Edits to a nanobody directed at an ATP synthase delta/epsilon subunit domain

Target sequence: MSYQLQIITPQGKAYENQIEHAEVPAESGYFGVLSNHAPLLSSSAGGRLTLREKGGKTRVFSVGPGFFETRKNQAVLMTESFSEKN

Starting nanobody (VHH) sequence: QVKLQESGGGLVQPGESLTLSCAVSVRFTDVYANGWYRQAPGKQREMVASINILGKITYLDSVKGRFTVSRDNTKNTVKLQMNSLKPEDTAIYYCNAMVRLDDEYDAYWGQGTQVTVSS

This is the structural model for those sequences.
């Protein structure tokens, strides 16, 4: 099962893909997001964002402070910065 | 479509105040975050202040205590109160909004308003 994730910065949409799981930096720790997660709107402190994309590939990013929303099997992370870590 | 229009810029003396406004053409329930950015000649655009739908506010360190960002949901506007202006604050100021429309998210910019603080 997968859901669409969009990541938005002030420069515009920086990421859009079907993903299976997101591990999102919250204000105190991390939380996991699978498909059909209950509706949620929460602050994100910034830090490491780990995504498992549809097909199983795991990618790791650095994100700034912002907030995360999931509803109706879709998600958005709005963040000040977004870059991939190697 | 989403339109942002800045107003309130102008020429002022050091120590004076200005209020910038940004009118947003969509309901604020669809506006998830707003920011004020500025760009001086020869410099990169920098964030000055931001406010999101959860009420979290962030300021550039050099403007803390002098600038205040706020949202007016009844007028669909975002304001930047700028007090104790300095020549270093001279720039074009831009409004930004992160918006959800039709389950799509994107960011939009205004065209900017000039603020000039005489030296």
């Amino acid at each position: 099962m997968s859901y669409q994730l969009q990541i938005i910065t002030p420069q515009g949409k920086a990421y859009e893909n079907q993903i299976e799981h997101a591990e999102v930096p919250a204000e105190s720790g991390y939380f996991g997001v699978l498909s059909n997660h209950a509706p949620l709107l929460s602050s994100s402190a910034g830090g490491r964002l780990t995504l498992r994309e549809k097909g199983g590939k795991t990618r790791v990013f650095s994100v700034g402070p912002g907030f995360f929303e999931t509803r109706k099997n879709q998600a958005v992370l709005m963040t000040e910065s977004f870059s991939e870590k190697n | 479509q989403v339109k942002l229009q800045e107003s309130g810029g102008g020429l002022v003396q050091p120590g004076e105040s200005l209020t910038l406004s940004c009118a947003v053409s969509v309901r604020f329930t669809d506006v998830y975050a707003n920011g004020w950015y500025r760009q001086a000649p020869g410099k990169q655009r920098e964030m000055v202040a931001s406010i999101n739908i959860l009420g979290k506010i962030t300021y550039l360190d050099s403007v803390k205590g002098r600038f205040t960002v706020s949202r007016d949901n009844t007028k669909n506007t975002v304001k930047l109160q700028m007090n104790s202006l300095k020549p270093e604050d001279t720039a074009i100021y831009y409004c930004n909004a992160m918006v959800r429309l039709d389950d799509e998210y994107d960011a939009y910019w205004g065209q900017g308003t000039q603020v000039t603080v005489s030296s």

The target was an ATP synthase F1 complex delta/epsilon subunit N-terminal domain-containing protein from unclassified Candidatus Omnitrophota. No binding measurements were used here; every structure and effect was predicted. Residues are numbered sequentially along each chain, not by an antibody scheme.

The site combined a largely hydrophobic strand surface, including target Ile8, Leu41, Phe67, Val76 and Met78, with a loop carrying target Pro10. Binder Tyr37, Asn96, Met98, Ala107 and Trp109 gathered around the proline, while CDR2 lay against target Leu41, Ser42 and Phe67. Binder Tyr32 and Tyr105 rested on the strands and hydrogen bonded to target Glu69, and CDR3 formed salt bridges with target Lys13 and Arg71. Each mutant was made from, and compared with, the best binder so far, called the parent sequence.

The CDR2 edit p.Asn52Asp was predicted to be neutral. The asparagine had rested against target Phe67, whereas the aspartate hydrogen bonded to target Ser43. One contact may have compensated for the other, and the parent sequence was retained.

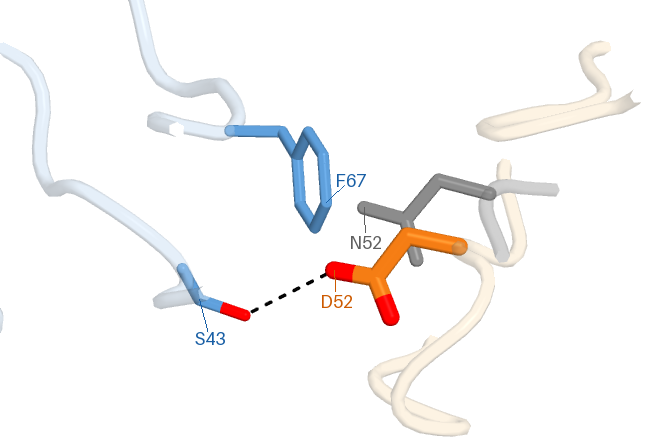
The p.Asn52Asp edit beside target Ser43 and Phe67, with the old side chain in gray, the new one in orange and target residues in blue. Dashes in these pictures mark polar contacts in a single prediction; some don't hold up in repeat predictions, and the text doesn't count them.

In CDR3, p.Asp106Asn was neither favored nor disfavored by the calculation. The aspartate had only grazed target Ile8, Gly12 and Lys13, and the asparagine grazed Ile8 alone. The negative charge apparently contributed little despite the nearby lysine, and the edit was not kept.

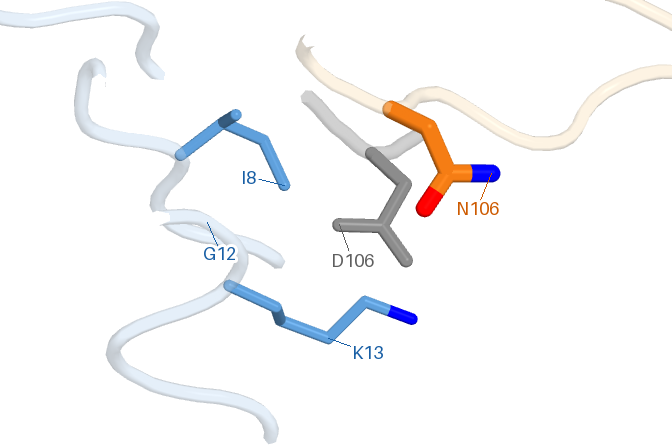
The p.Asp106Asn edit with target Ile8, Gly12 and Lys13.

The CDR3 mutant p.Glu104Pro was predicted to be deleterious and was discarded. The glutamate had formed a salt bridge with target Lys13, although it also lay near the like charge of target Glu16. Proline could not be placed reliably, so loss of the charge pair and restriction of the loop backbone were only possible explanations.

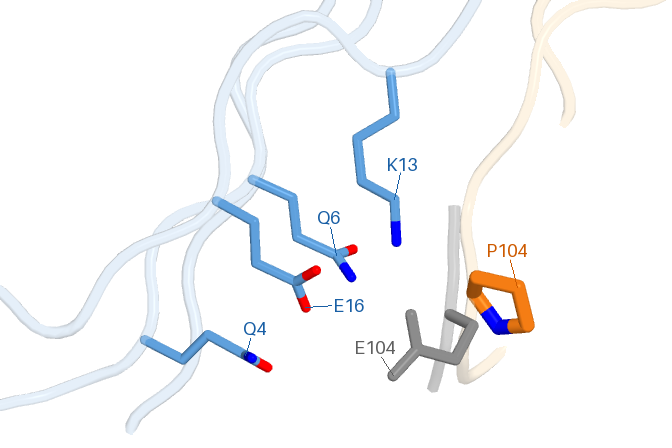
The p.Glu104Pro edit with target Gln4, Gln6, Lys13 and Glu16.

The edit p.Asn52Ile was expected neither to help nor to hurt. Isoleucine kept the contact with target Phe67 and reached target Leu41, which binder Leu54 released. The pose shifted, bringing binder Tyr37, Arg45 and Met47 against target Pro65, Glu80 and Gly66, respectively. These additional contacts brought no net advantage, and the parent sequence stood.

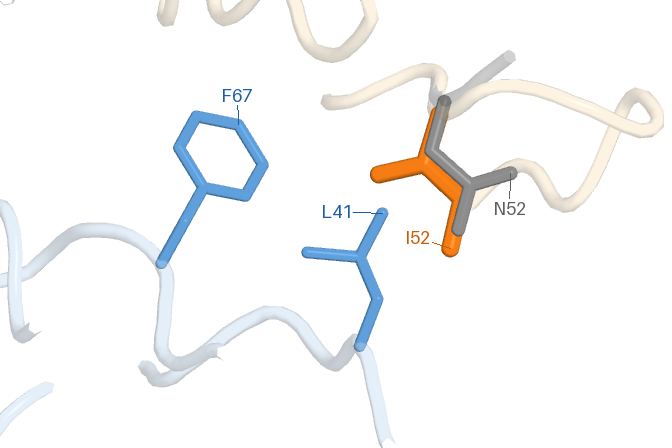
The p.Asn52Ile edit with target Leu41 and Phe67, the old binder superimposed on the new pose.

The calculation favored p.Val99Ala in CDR3, and this mutant became the parent sequence. Neither valine nor alanine made a persistent contact with the target. The pose shifted, however, and binder Leu54 exchanged target Leu41 for Phe67. The benefit was presumably indirect, perhaps because a smaller side chain let the loop settle differently.

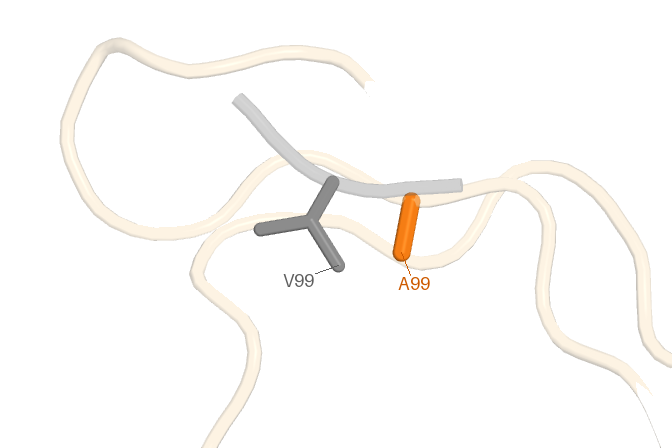
The p.Val99Ala edit, with no target residue near enough to be drawn.

On this background, p.Asn52Val was expected to hurt and was not retained. Valine lost the asparagine's contact with target Phe67 and found no lasting replacement, although binder Ser50 gained a hydrogen bond to target Glu80. The short, branched side chain may have offered neither the reach of isoleucine nor the polarity of asparagine or aspartate.

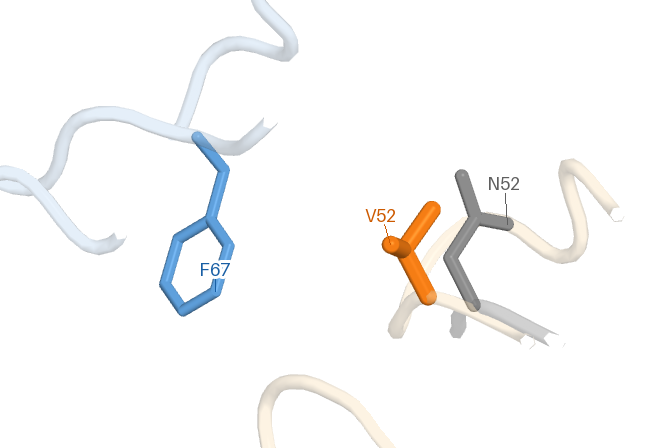
The p.Asn52Val edit with target Phe67.

A neutral effect was predicted for p.Leu54Ile in CDR2. Leucine had lain against target Phe67, while its isomer had no consistent partner. That contact thus seemed dispensable, possibly because other binder residues also covered the ring. The parent sequence kept its leucine.

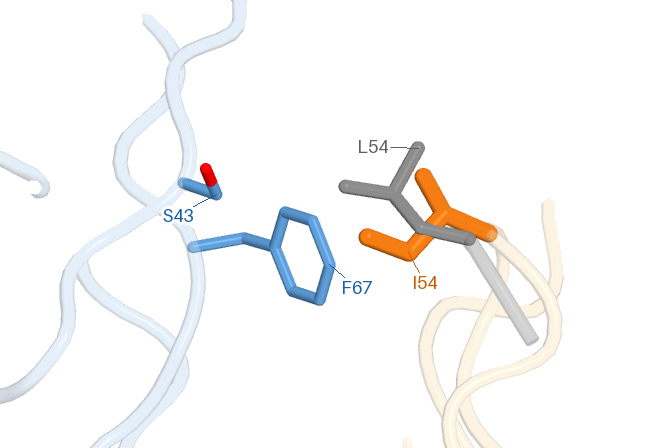
The p.Leu54Ile edit with target Ser43 and Phe67.

The CDR3 edit p.Met98Ile was disfavored by the calculation and was dropped. Methionine had spanned target Ile8, Thr9, Pro10 and Met78, but isoleucine reached only Pro10 and Met78. A long, flexible side chain probably fitted between the target's loop and strands better than a shorter one that branched near the backbone.

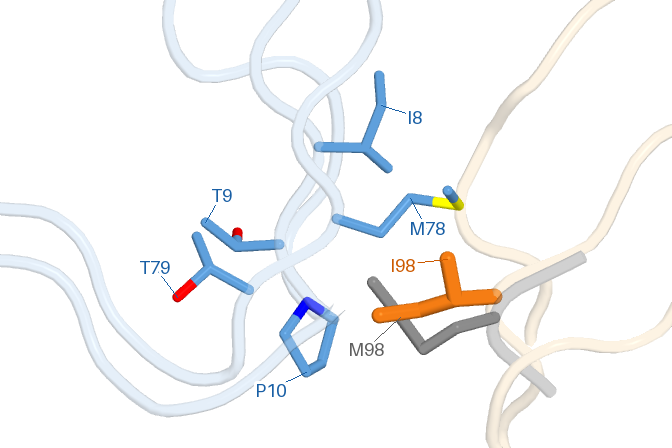
The p.Met98Ile edit with target Ile8, Thr9, Pro10, Met78 and Thr79.

Also in CDR3, p.Tyr105Phe was predicted to be deleterious. Tyrosine had contacted target Glu69, Val76 and Met78 and formed a hydrogen bond with the glutamate. Removal of the hydroxyl was a plausible cause, but the position of the phenylalanine was too uncertain to confirm this. Tyrosine was retained.

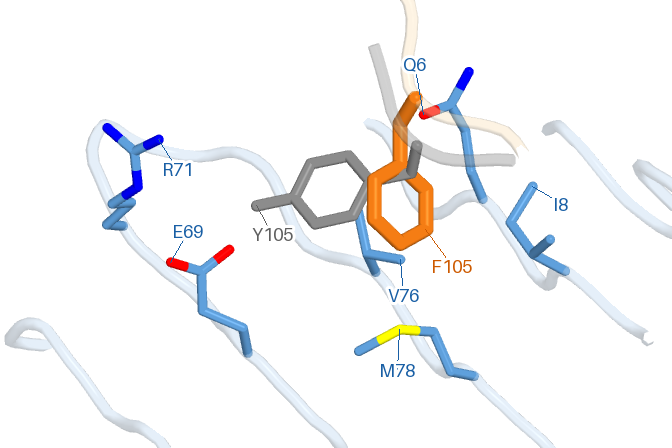
The p.Tyr105Phe edit with nearby target residues, including Glu69, Val76 and Met78.

When p.Asn52Asp was repeated in the parent sequence carrying Ala99, it was again predicted to be neutral and was not adopted. This time both asparagine and aspartate leaned on target Phe67. Their similar shapes appeared to matter more than their difference in charge.

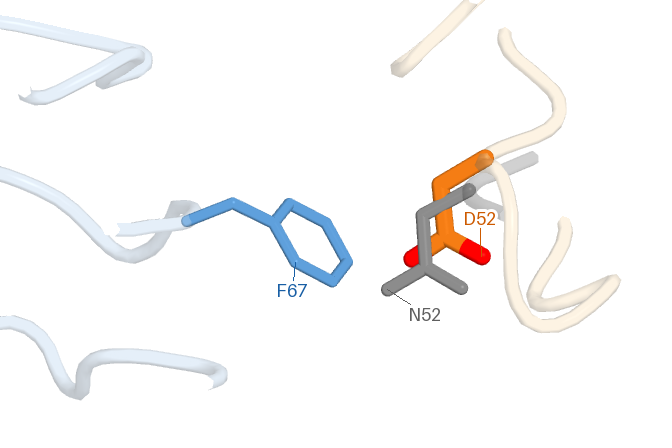
The p.Asn52Asp edit with target Phe67.

The CDR1 edit p.Ala33Ile was predicted to be beneficial and joined p.Val99Ala in the parent sequence. Alanine had made no sustained contact, whereas isoleucine reached target Gly66 and Phe67. A glycine beside an aromatic ring plausibly left room for a larger hydrophobic group. Elsewhere, binder Asn52 gained a hydrogen bond to target Ser43, binder Lys56 met target Glu27 in a salt bridge, and binder Tyr32 lost contact with target Leu41.

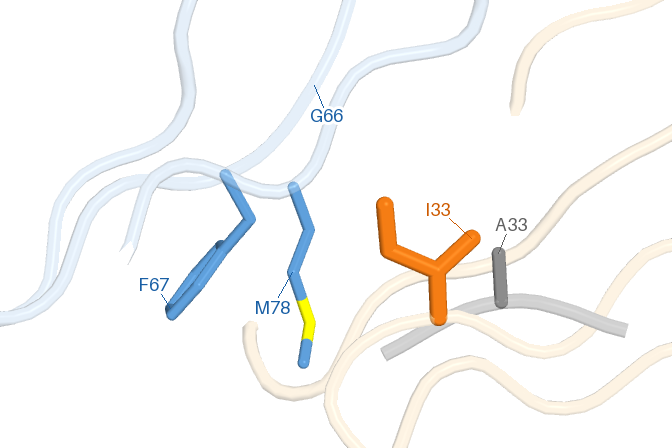
The p.Ala33Ile edit with target Gly66, Phe67 and Met78.

The CDR3 edit p.Ala107Gly was expected to help and was carried forward. Alanine had pressed on target Pro10, while glycine only brushed target Ile8, Thr9, Pro10 and Gly12. Binder Ile33 now reached target Met78, which binder Tyr105 left; binder Ser50 hydrogen bonded to target Glu80, and binder Leu54 touched target Ser42. Removing the methyl group may have improved the seating of the wider interface.

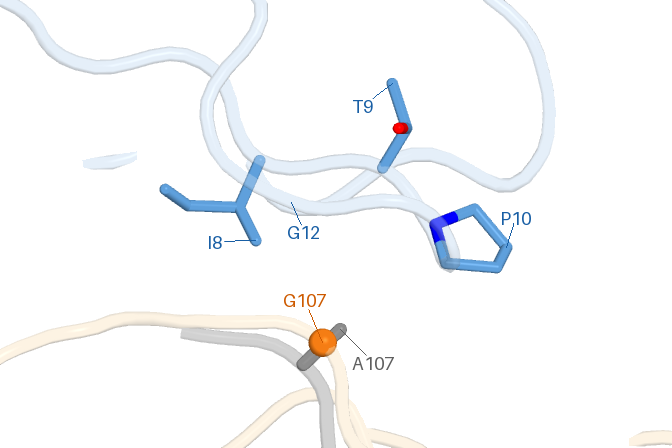
The p.Ala107Gly edit with target Ile8, Thr9, Pro10 and Gly12.

At the adjacent position, p.Asp106Glu was disfavored and was set aside. Marginal contacts with target Ile8, Gly12 and Lys13 dwindled to Ile8 alone. In addition, binder Asn96 lost its hydrogen bond to the backbone of target Pro10, and binder Met98 withdrew from target Ile8 and Thr79. Since asparagine had been tolerated earlier, the extra length may have disturbed CDR3.

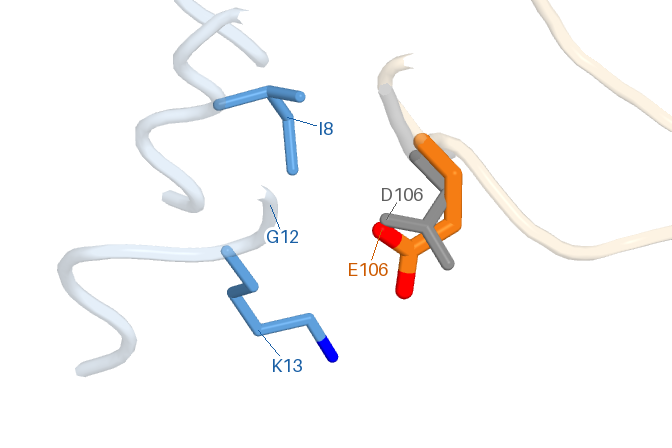
The p.Asp106Glu edit with target Ile8, Gly12 and Lys13.

The calculation was indifferent to p.Ile53Leu in CDR2. Both side chains sat against target Phe67, and binder Tyr105 regained contact with target Met78. Either aliphatic shape seemed adequate beside the ring, and the parent sequence was unchanged.

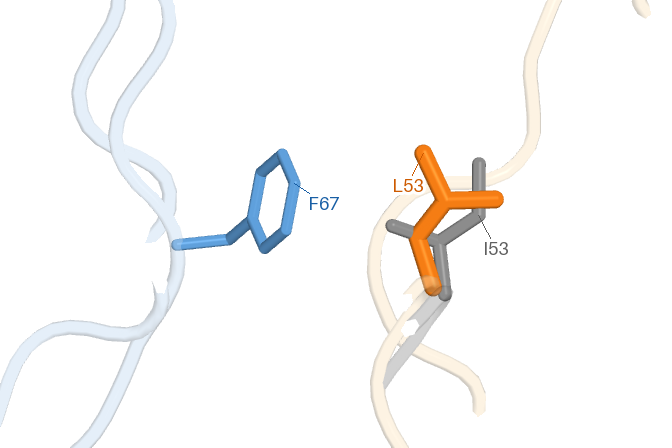
The p.Ile53Leu edit with target Phe67.

The CDR3 mutant p.Asn96Asp was predicted to be strongly deleterious and was rejected. Aspartate still touched target Pro10 but no longer hydrogen bonded to its backbone, and binder Leu54 lost target Ser42. A proline backbone offers only a carbonyl acceptor, to which asparagine can donate a hydrogen bond and ionized aspartate cannot. An unpaired charge near that oxygen probably added to the cost.

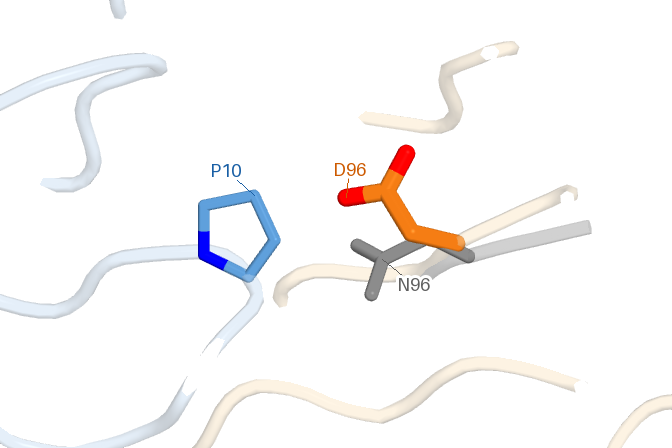
The p.Asn96Asp edit with target Pro10.

In CDR1, p.Ile33Glu was heavily disfavored, so isoleucine stayed. Contacts with target Gly66, Phe67 and Met78 gave way to an approach to the like-charged target Glu80. Binder Ser50, Asn52 and Leu54 lost their links to target Glu80, Ser43 and Ser42, respectively, and binder Asp30 neared target Glu69. Lost hydrophobic packing and charge repulsion likely outweighed a new salt bridge from binder Asp103 to target Lys72 and a contact between binder Tyr32 and target Leu41.

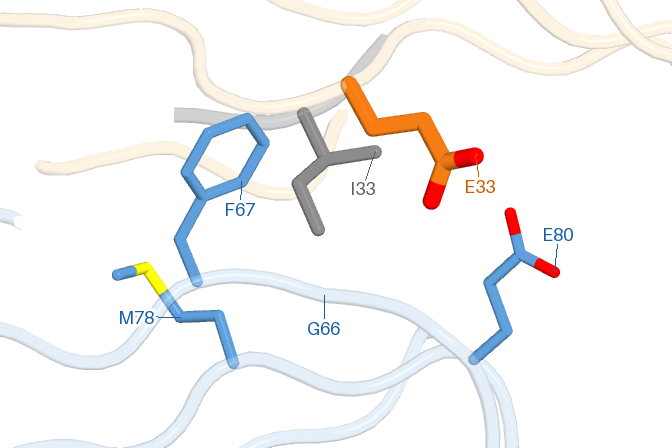
The p.Ile33Glu edit with target Gly66, Phe67, Met78 and Glu80.

The edit p.Tyr105Thr was expected to hurt and was not kept. Tyrosine had covered target Ile8 and Val76 while hydrogen bonding to target Glu69. Threonine touched target Val76 and Met78, but its hydroxyl apparently fell short of the glutamate. Binder Tyr32 gained target Leu41, binder Ile33 lost target Met78, and the hydrogen bonds from binder Ser50 to target Glu80 and binder Asn96 to target Pro10 disappeared.

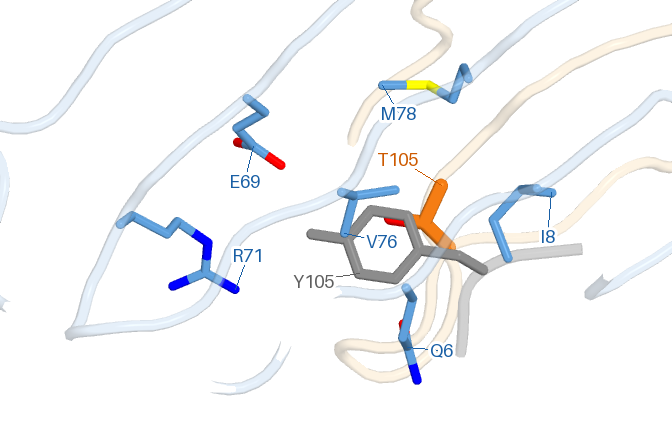
The p.Tyr105Thr edit with nearby target residues, including Ile8, Glu69, Val76 and Met78.

For p.Tyr105Ala, the predicted effect was deleterious, and the parent sequence was retained. Alanine kept contact with target Ile8 and Val76 but could not replace the hydrogen bond to target Glu69. Binder Arg100 paired with that glutamate and touched Val76, binder Asp103 gained a backbone hydrogen bond with target Gln6, and binder Met98 lost target Thr79. The rearrangement evidently did not make up for the missing tyrosine.

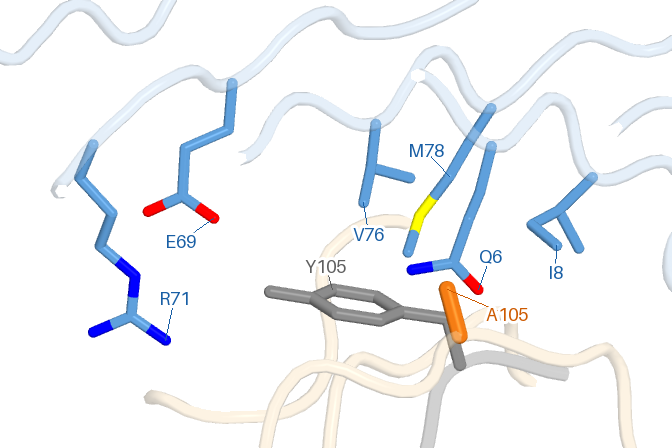
The p.Tyr105Ala edit with target Gln6, Ile8, Glu69, Arg71, Val76 and Met78.

The best design overall was p.Ala33Ile/p.Val99Ala/p.Ala107Gly. It was strongly favored over the starting nanobody, and its interface was predicted with confidence.

Final sequence: QVKLQESGGGLVQPGESLTLSCAVSVRFTDVYINGWYRQAPGKQREMVASINILGKITYLDSVKGRFTVSRDNTKNTVKLQMNSLKPEDTAIYYCNAMARLDDEYDGYWGQGTQVTVSS

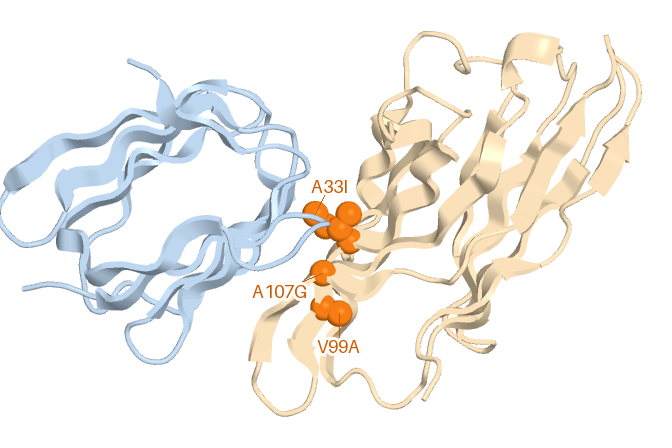
The whole final complex, with the target in pale blue, the binder in pale orange and the side chains that differ from the start as orange spheres.

Taken together, the predictions favored a binder that enclosed target Pro10 and covered the neighboring hydrophobic strands. At the proline, they favored a neutral hydrogen bond donor at binder position 96 and a long, flexible methionine at 98, alongside framework Tyr37 and Trp109, which were never varied. On the strands, they favored a hydrophobic isoleucine at binder position 33, against target Gly66, Phe67 and Met78, and a tyrosine at 105, whose hydroxyl could reach target Glu69. Binder Tyr32 also bonded to that glutamate, and binder Lys56 and Asp103 paired with target Glu27 and Arg71, though none of these binder residues was tested. Small residues were preferred at binder positions 99 and 107, probably for indirect reasons.

Binder positions 52 to 54 tolerated conservative edits without benefiting from them. The predictions weighed most heavily against an acidic side chain at binder position 33 or 96. They also disfavored valine at 52, isoleucine at 98, proline at 104, glutamate at 106 and every tested replacement of binder Tyr105.